Substitutions in a minibinder against a bacterial N-acetyltransferase

The target was an N-acetyltransferase from the Terrabacteria group, possibly a single domain of the protein.

Target sequence: MKTLLTKRLILRNWSLNDAFDLFEYAKLPTVGPSAGWNPHQCIEESQVIIKRFIEQDDTWAIELKAEKKVIGSVGLHKRTDFSGRLVTELGYVLSTPYEGNGYMTEAVKAVIEHAFEELKVPLIKVYHFVGNAKSEAVIKRCGFQYDQQLIYKTVANGEKPSKSYHLSALEYIKLKGREL

Starting binder, 73 residues: MSEEEKEEEELRELEEAADPVMEAFKKLAEATGPPYDLRMMVRKDDDGRFAAQVELDSPEIGTFVVNMRYPPQ

Computed backbone of the complex, before any changes:
């Protein structure tokens, strides 16, 4: 992944040296389950996940500059839609103590800019569980448009109602033009 | 039967067809070990039928996707 710089954040590749920071937030019952995965039970589980991040090369570590600490993740994942077409799916989590500071909105906007302007993706999809107001706010602030409600089931969470959103390259251009 | 009851029945039928796929992919993923990503999504498609997608993404064995709809064609 290309390193992305924002005012307060460094979006960079994961390193095995990040395992302690990852475990600190991934062990919390409030982080993984909101995104469809179980809390990490030991640091070795976090090391396995970091090795996957490095191998797949689709997920940034979100480093907070002021603390030199990884406080979350954001990724662009290749998925298949219900019609069998390749789509880009945005996924992210933030360490619970760092919520309410606009960090995730700042990170996602940088990722969206990179995805549309450099990677030239045609469309980004994103989902959140119904009731996850913080994720919903990030998605709406970043200019995503609502699609529909669906049922999302993972190994960790059983069936949960979720909301689906999209942002096309054309819609992104319109948003960027309005900013200029 | 009410529209709500009919819709619930159609969703149940789709889930009964999709759950064995989810279980089969879980067994396949467990045989290769972590890390892997296994999920199911269910929605209504544009023609009003329920659609399910089950996806296993494993670095060891690749990506497997099953798409299904109810009622079938």
């Amino acid at each position: 992944m290309k390193t992305l710089l924002t005012k307060r954040l460094i979006l960079r590749n994961w390193s095995l040296n990040d395992a302690f920071d990852l475990f600190e937030y991934a062990k919390l019952p409030t982080v993984g389950p909101s995104a469809g995965w179980n809390p990490h039970q030991c640091i070795e589980e976090s090391q396995v996940i970091i090795k996957r991040f490095i191998e797949q090369d689709d997920t940034w570590a979100i480093e907070l500059k002021a603390e030199k600490k990884v406080i979350g993740s954001v990724g662009l994942h290749k998925r298949t839609d219900f019609s069998g077409r390749l789509v880009t799916e945005l996924g992210y989590v933030l360490s619970t103590p760092y919520e309410g500071n606009g960090y995730m909105t700042e990170a996602v906007k940088a990722v969206i800019e990179h995805a549309f302007e450099e990677l030239k993706v045609p469309l980004i999809k994103v989902y959140h569980f119904v009731g996850n107001a913080k994720s919903e706010a990030v998605i709406k602030r970043c200019g995503f448009q609502y699609d529909q409600q669906l049922i999302y089931k993972t190994v960790a969470n059983g069936e949960k109602p979720s909301k689906s959103y999209h942002l096309s390259a054309l819609e992104y251009i319109k948003l960027k033009g309005r900013e200029l | 039967m009410s529209e709500e009851e009919k819709e619930e029945e159609e969703l149940r039928e789709l889930e009964e067809a999709a759950d064995p796929v989810m279980e089969a992919f879980k067994k396949l993923a467990e045989a290769t070990g972590p890390p892997y990503d296994l999920r199911m999504m269910v929605r209504k498609d544009d023609d009003g039928r329920f659609a399910a997608q089950v996806e296993l993404d494993s670095p060891e064995i690749g990506t497997f996707v099953v798409n299904m709809r109810y009622p079938p064609q």

The site comprised a target helix bearing V48, I49 and R52, a stretch from R79 to F82, and a strand and loop from Q148 to V155, with E89, Y127 and E159 nearby. The binder's first strand paired with target I151 and K153 through backbone hydrogen bonds, flanked by its first helix and second strand. All structures and effects came from computation, not experiment. The starting binder served as the first lead.

For binding to the target, D37Y+L38F+M41D was predicted to be strongly detrimental. No reliable pose emerged. In the lead, binder D37 formed a salt bridge with target R79, L38 rested on target V155, and M41 sat among target F82, Y127, L150 and Y152. A carboxylate in that hydrophobic patch was a plausible cost, though it was not tested alone. The starting binder was kept.

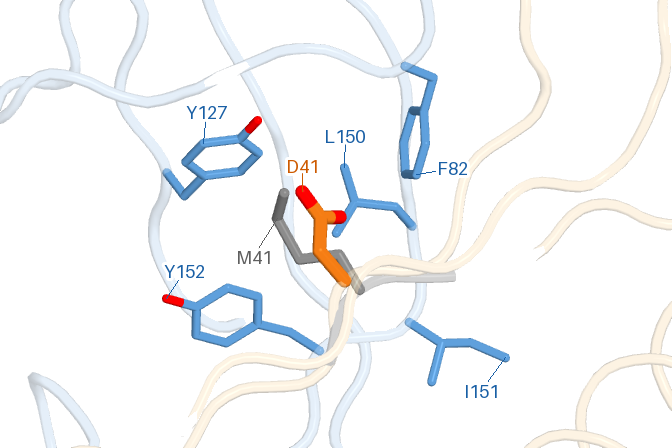
M41D beside target F82, Y127, L150, I151 and Y152, with the old side chain gray, the new one orange and target residues blue. Only one of the repeated predictions is pictured each time, with dashes for its possible hydrogen bonds; the text counts only contacts that most of the models share.

The computed consequence of M22F+D37E+M40E for complex formation was a gain. Binder M22 had touched only target T154, whereas the broader phenylalanine also covered K153 and V155. E37 kept the salt bridge to target R79, and E40 kept the backbone pairing with target K153, despite lying near the like charge of E159. Binder K26 also reached target V155, and binder R39 hydrogen-bonded to target Y152. The wider packing may have helped. This design became the current lead.

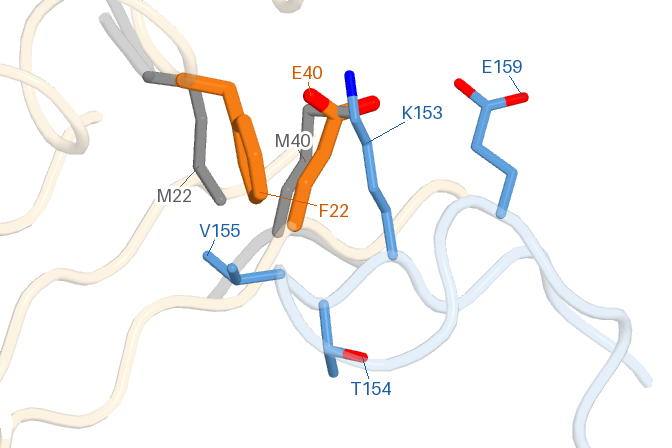
M40E and M22F with target K153, T154, V155 and E159.

Under R39M+Q53Y, predicted binding was far worse. The complex could not be modelled with confidence. Binder R39 had bridged to target E89 and hydrogen-bonded to Y152, while binder Q53 had bonded to the backbone of target T80 and D81. Methionine cannot supply that charge, nor tyrosine the same bonding geometry. Both substitutions were dropped.

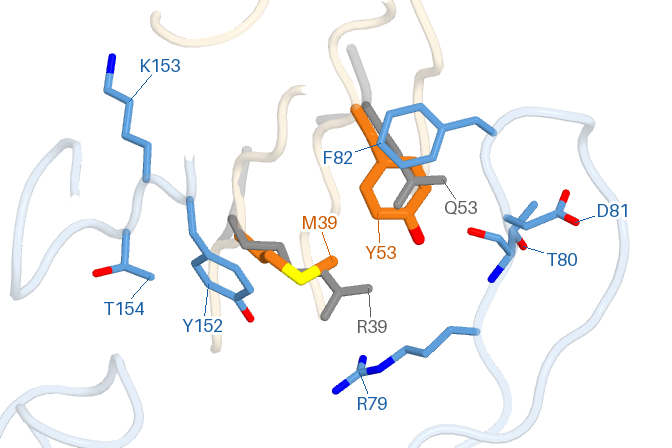
R39M and Q53Y laid onto the earlier pose, near target R79 to F82 and Y152 to T154.

L11I+F22L was modelled as detrimental to binding. Binder residue 11 moved from target I151 to Q149 and P161, and residue 22 left target K153, T154 and V155 for E159. The helix appeared to have shifted: it gained contacts with target Q149 and L150, but binder D19 lost its salt bridge to target K153 and binder K26 lost target V155. The current lead stood.

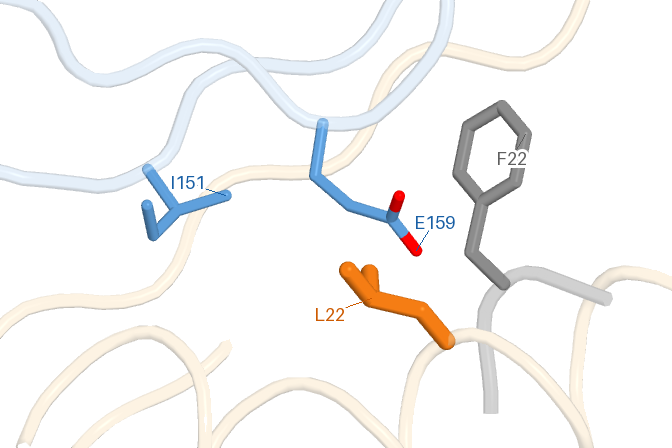
F22L near target I151 and E159, with the old binder laid onto the new pose.

P59L+T63Q brought a predicted gain in complex formation. In a binder loop, L59 kept proline's contact with target R52 and extended it to target E55. On the third strand, Q63 grazed target K78 and R79, where threonine had made no steady contact. Binder D57 added a salt bridge to target R79, although binder P35 lost target I49. The longer side chains probably widened the interface, and both were carried forward.

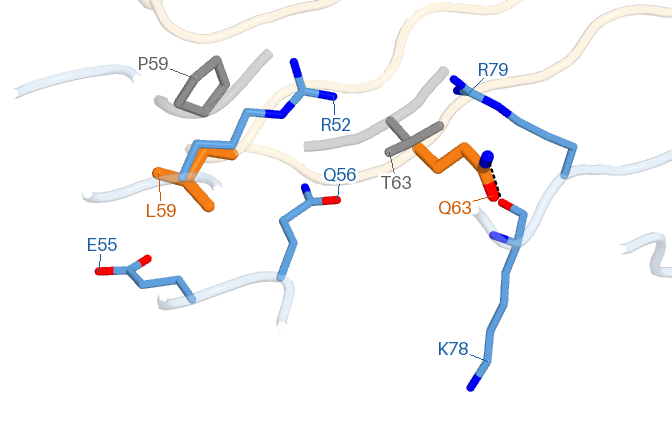
P59L and T63Q with target R52, E55, Q56, K78 and R79.

Under E40I+K44T+D57W, computed binding was much worse. No dependable pose was found. Binder E40 and K44 had made backbone bonds to target K153 and Q148, which other side chains could in principle preserve. Binder D57 had bridged target R52 and R79, a role that bulky, uncharged tryptophan could not fill, though its share of the loss was unknown. The current lead was retained.

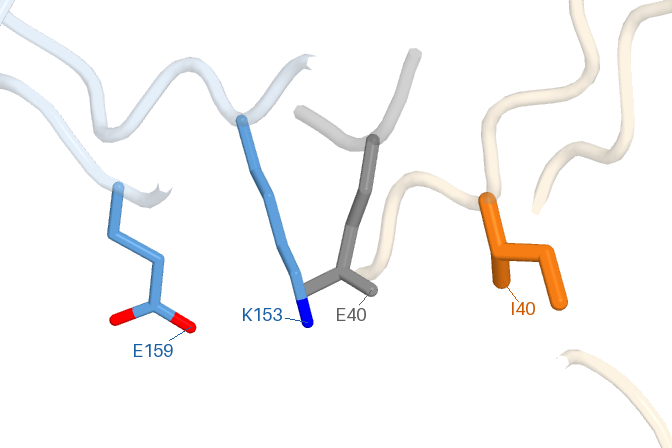
E40I laid onto the earlier pose, beside target K153 and E159.

For target binding, D46E+Q53Y was predicted to be highly detrimental. Binder E46 made new bonds to target S83 and R85 but approached the negative D81. Binder Y53 still lay against target F82, without glutamine's hydrogen bonds to the T80 and D81 backbone. Binder M41, R43 and D57 also lost contacts. Both designs containing Q53Y had fared badly, suggesting that those hydrogen bonds mattered. The design was discarded.

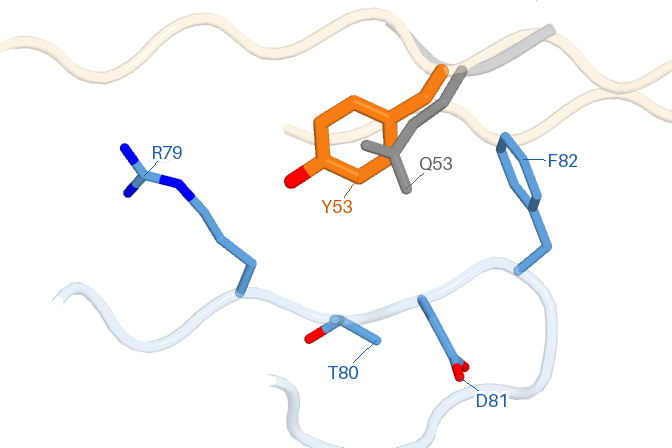
Q53Y with target R79, T80, D81 and F82.

The modelled consequence of L11W+Y36F+E37D was a large loss. Its pose was too uncertain to interpret. Binder L11 had packed on target I151, Y36 had skimmed target R52, and E37 had bridged target R52 and R79. Tryptophan may have crowded the helix contact. Aspartate shortened the reach of residue 37, though it had bridged R79 in the starting binder. Nothing was carried forward.

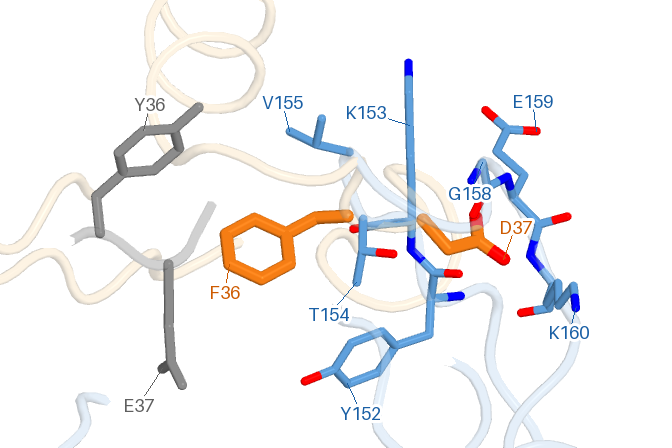
E37D and Y36F laid onto the earlier pose, with target Y152 to V155 and G158 to K160.

Under P35M+E40D+R43H, binding was predicted to be worse. Binder residue 35 traded target R52 for K51 while keeping V48, and D40 made the same contacts as glutamate. The shorter H43 retained target L150 but lost arginine's packing on F82 and Q148. Binder M41 also left target F82, so thinner coverage of that ring may have contributed. The current lead was unchanged.

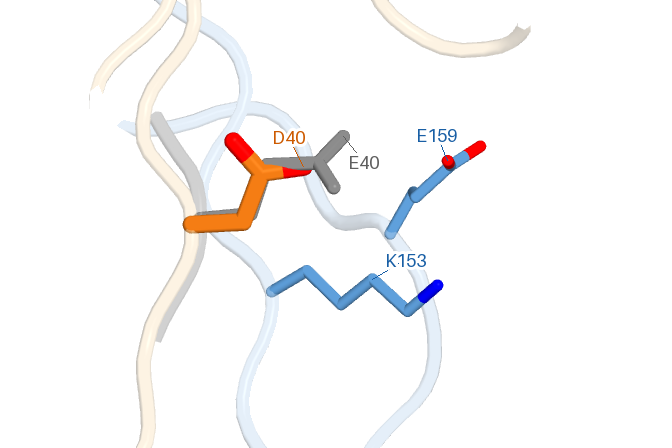
E40D beside target K153 and E159.

A29G+F64M was computed to be beneficial for binding. Neither binder position, in the first helix and third strand, touched the target steadily before or after, so direct contacts did not explain the result. Elsewhere, binder P35 regained target I49, and both P35 and D57 made hydrogen bonds involving backbone with target R52, perhaps through a small repositioning. This became the current lead.

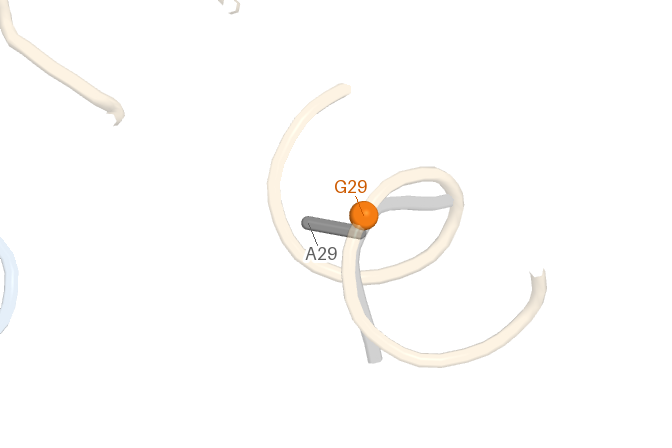
A29G, with no target residue close enough to be drawn.

E15K yielded a predicted gain in complex formation. In the binder's first helix, glutamate had faced the like charge of target E159, and lysine formed a salt bridge with it instead. Binder D57 lost a hydrogen bond to target Q56, but as this was a lone substitution, turning repulsion into attraction was the likely cause of the gain. K15 was kept.

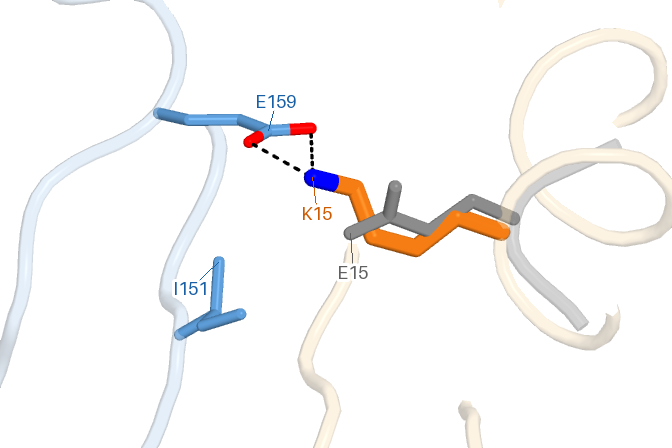
E15K with target I151 and E159.

Under M41F+D57N+N67Q, modelled binding was worse. Binder F41 touched the same hydrophobic patch as methionine, and Q67 stayed on target F82 while adding a hydrogen bond to the D81 backbone. Neutral N57, however, only brushed target R52 and R79, giving up aspartate's salt bridges. Binder Q53 and Q63 also lost bonds to the target backbone. The missing charge was a reasonable suspect, and the current lead stayed.

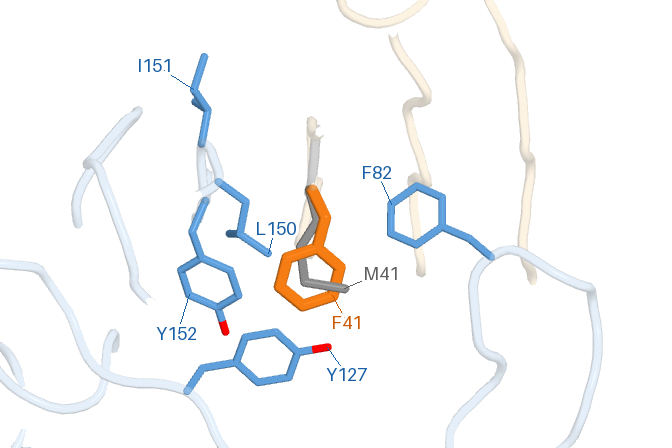
M41F among target F82, Y127, L150, I151 and Y152.

For binding, Y36F+A51Q+E55T was predicted to be beneficial. Binder F36 still skimmed target R52, Q51 packed on target F82 as alanine had, and T55 gave up a marginal contact with target R79. Binder R43 gained a hydrogen bond to target Q148, but the contacts offered little further explanation. Y36F was evidently tolerable here, which argued against its having caused the earlier loss alone. This design became the current lead.

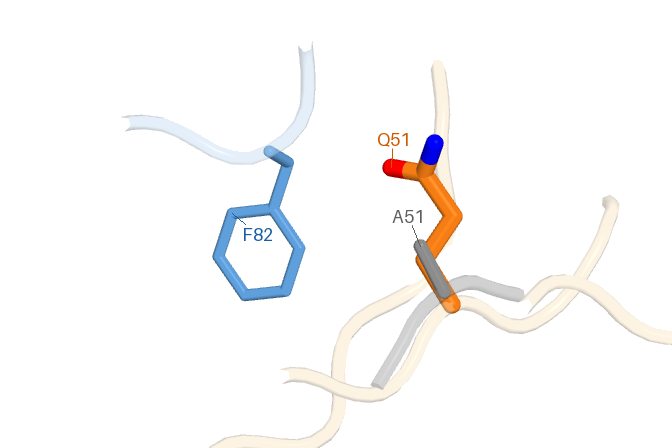
A51Q beside target F82.

The computed effect of K26R+E37Y+L38F on complex formation was a large loss. Binder R26 lost lysine's contact with target V155. Y37 packed on target R79 and hydrogen-bonded to Y152, but the salt bridge was gone. F38 stayed on target V155 while binder F22 lost it, possibly through crowding. Y37 and F38 had now fared badly together twice, and their effects could not be separated. The current lead was kept.

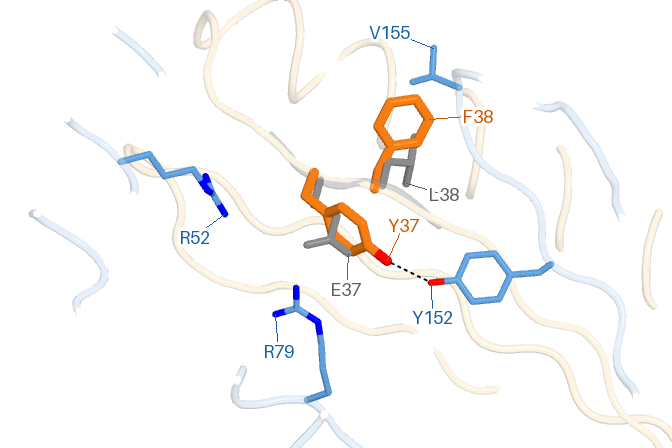
E37Y and L38F with target R52, R79, Y152 and V155.

Under K26L, predicted binding was essentially unaffected. Binder K26 had packed against target V155, and leucine only grazed it, suggesting that this contact contributed little. Lysine was retained.

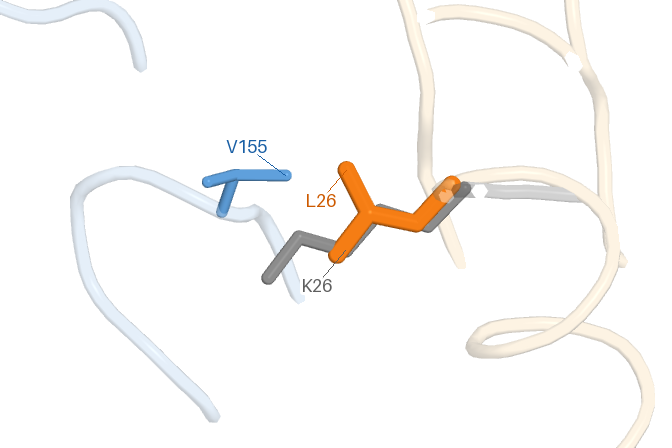
K26L beside target V155.

The best design overall was therefore the one produced by Y36F+A51Q+E55T. It carried E15K+M22F+A29G+Y36F+D37E+M40E+A51Q+E55T+P59L+T63Q+F64M, had a confidently modelled interface, and was predicted to bind far better than the starting binder.

Final sequence: MSEEEKEEEELRELKEAADPVFEAFKKLGEATGPPFELREMVRKDDDGRFQAQVTLDSLEIGQMVVNMRYPPQ

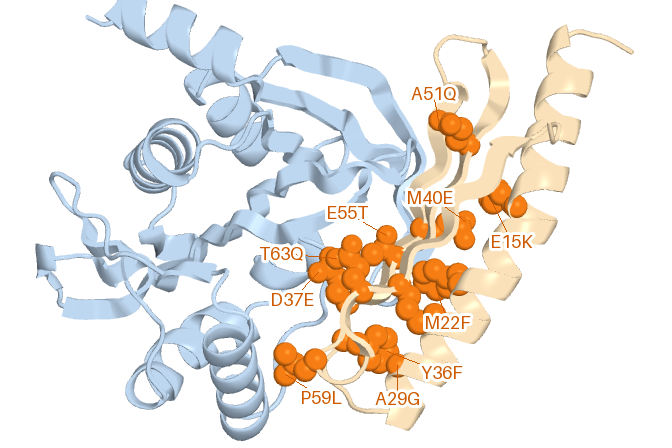
The whole final complex, with the target pale blue, the binder pale orange and side chains that differ from the start as orange spheres.

The predictions favored a binder strand paired through residues 40, 42 and 44 with target K153, I151 and Q148. Around it, they favored hydrophobic packing: binder M41 in the target's F82, Y127, L150 and Y152 patch, F22 across target K153 to V155, L11 on target I151, L38 on target V155, and P35 and L59 against the target helix. The long binder R43 covered target F82, Q148 and L150.

They also favored complementary polar groups: acids at binder positions 37 and 57 facing target R79 and R52, binder R39 for target E89, binder K15 for target E159, and binder Q53 for the target T80 and D81 backbone. Changes to avoid included a charge at binder position 41, an acid at 15, removal of the charges at 37, 39 or 57, and larger aromatics at 11, 38 or 53. Only positions 15 and 26 were varied alone, so the other preferences remained inferences from combined substitutions.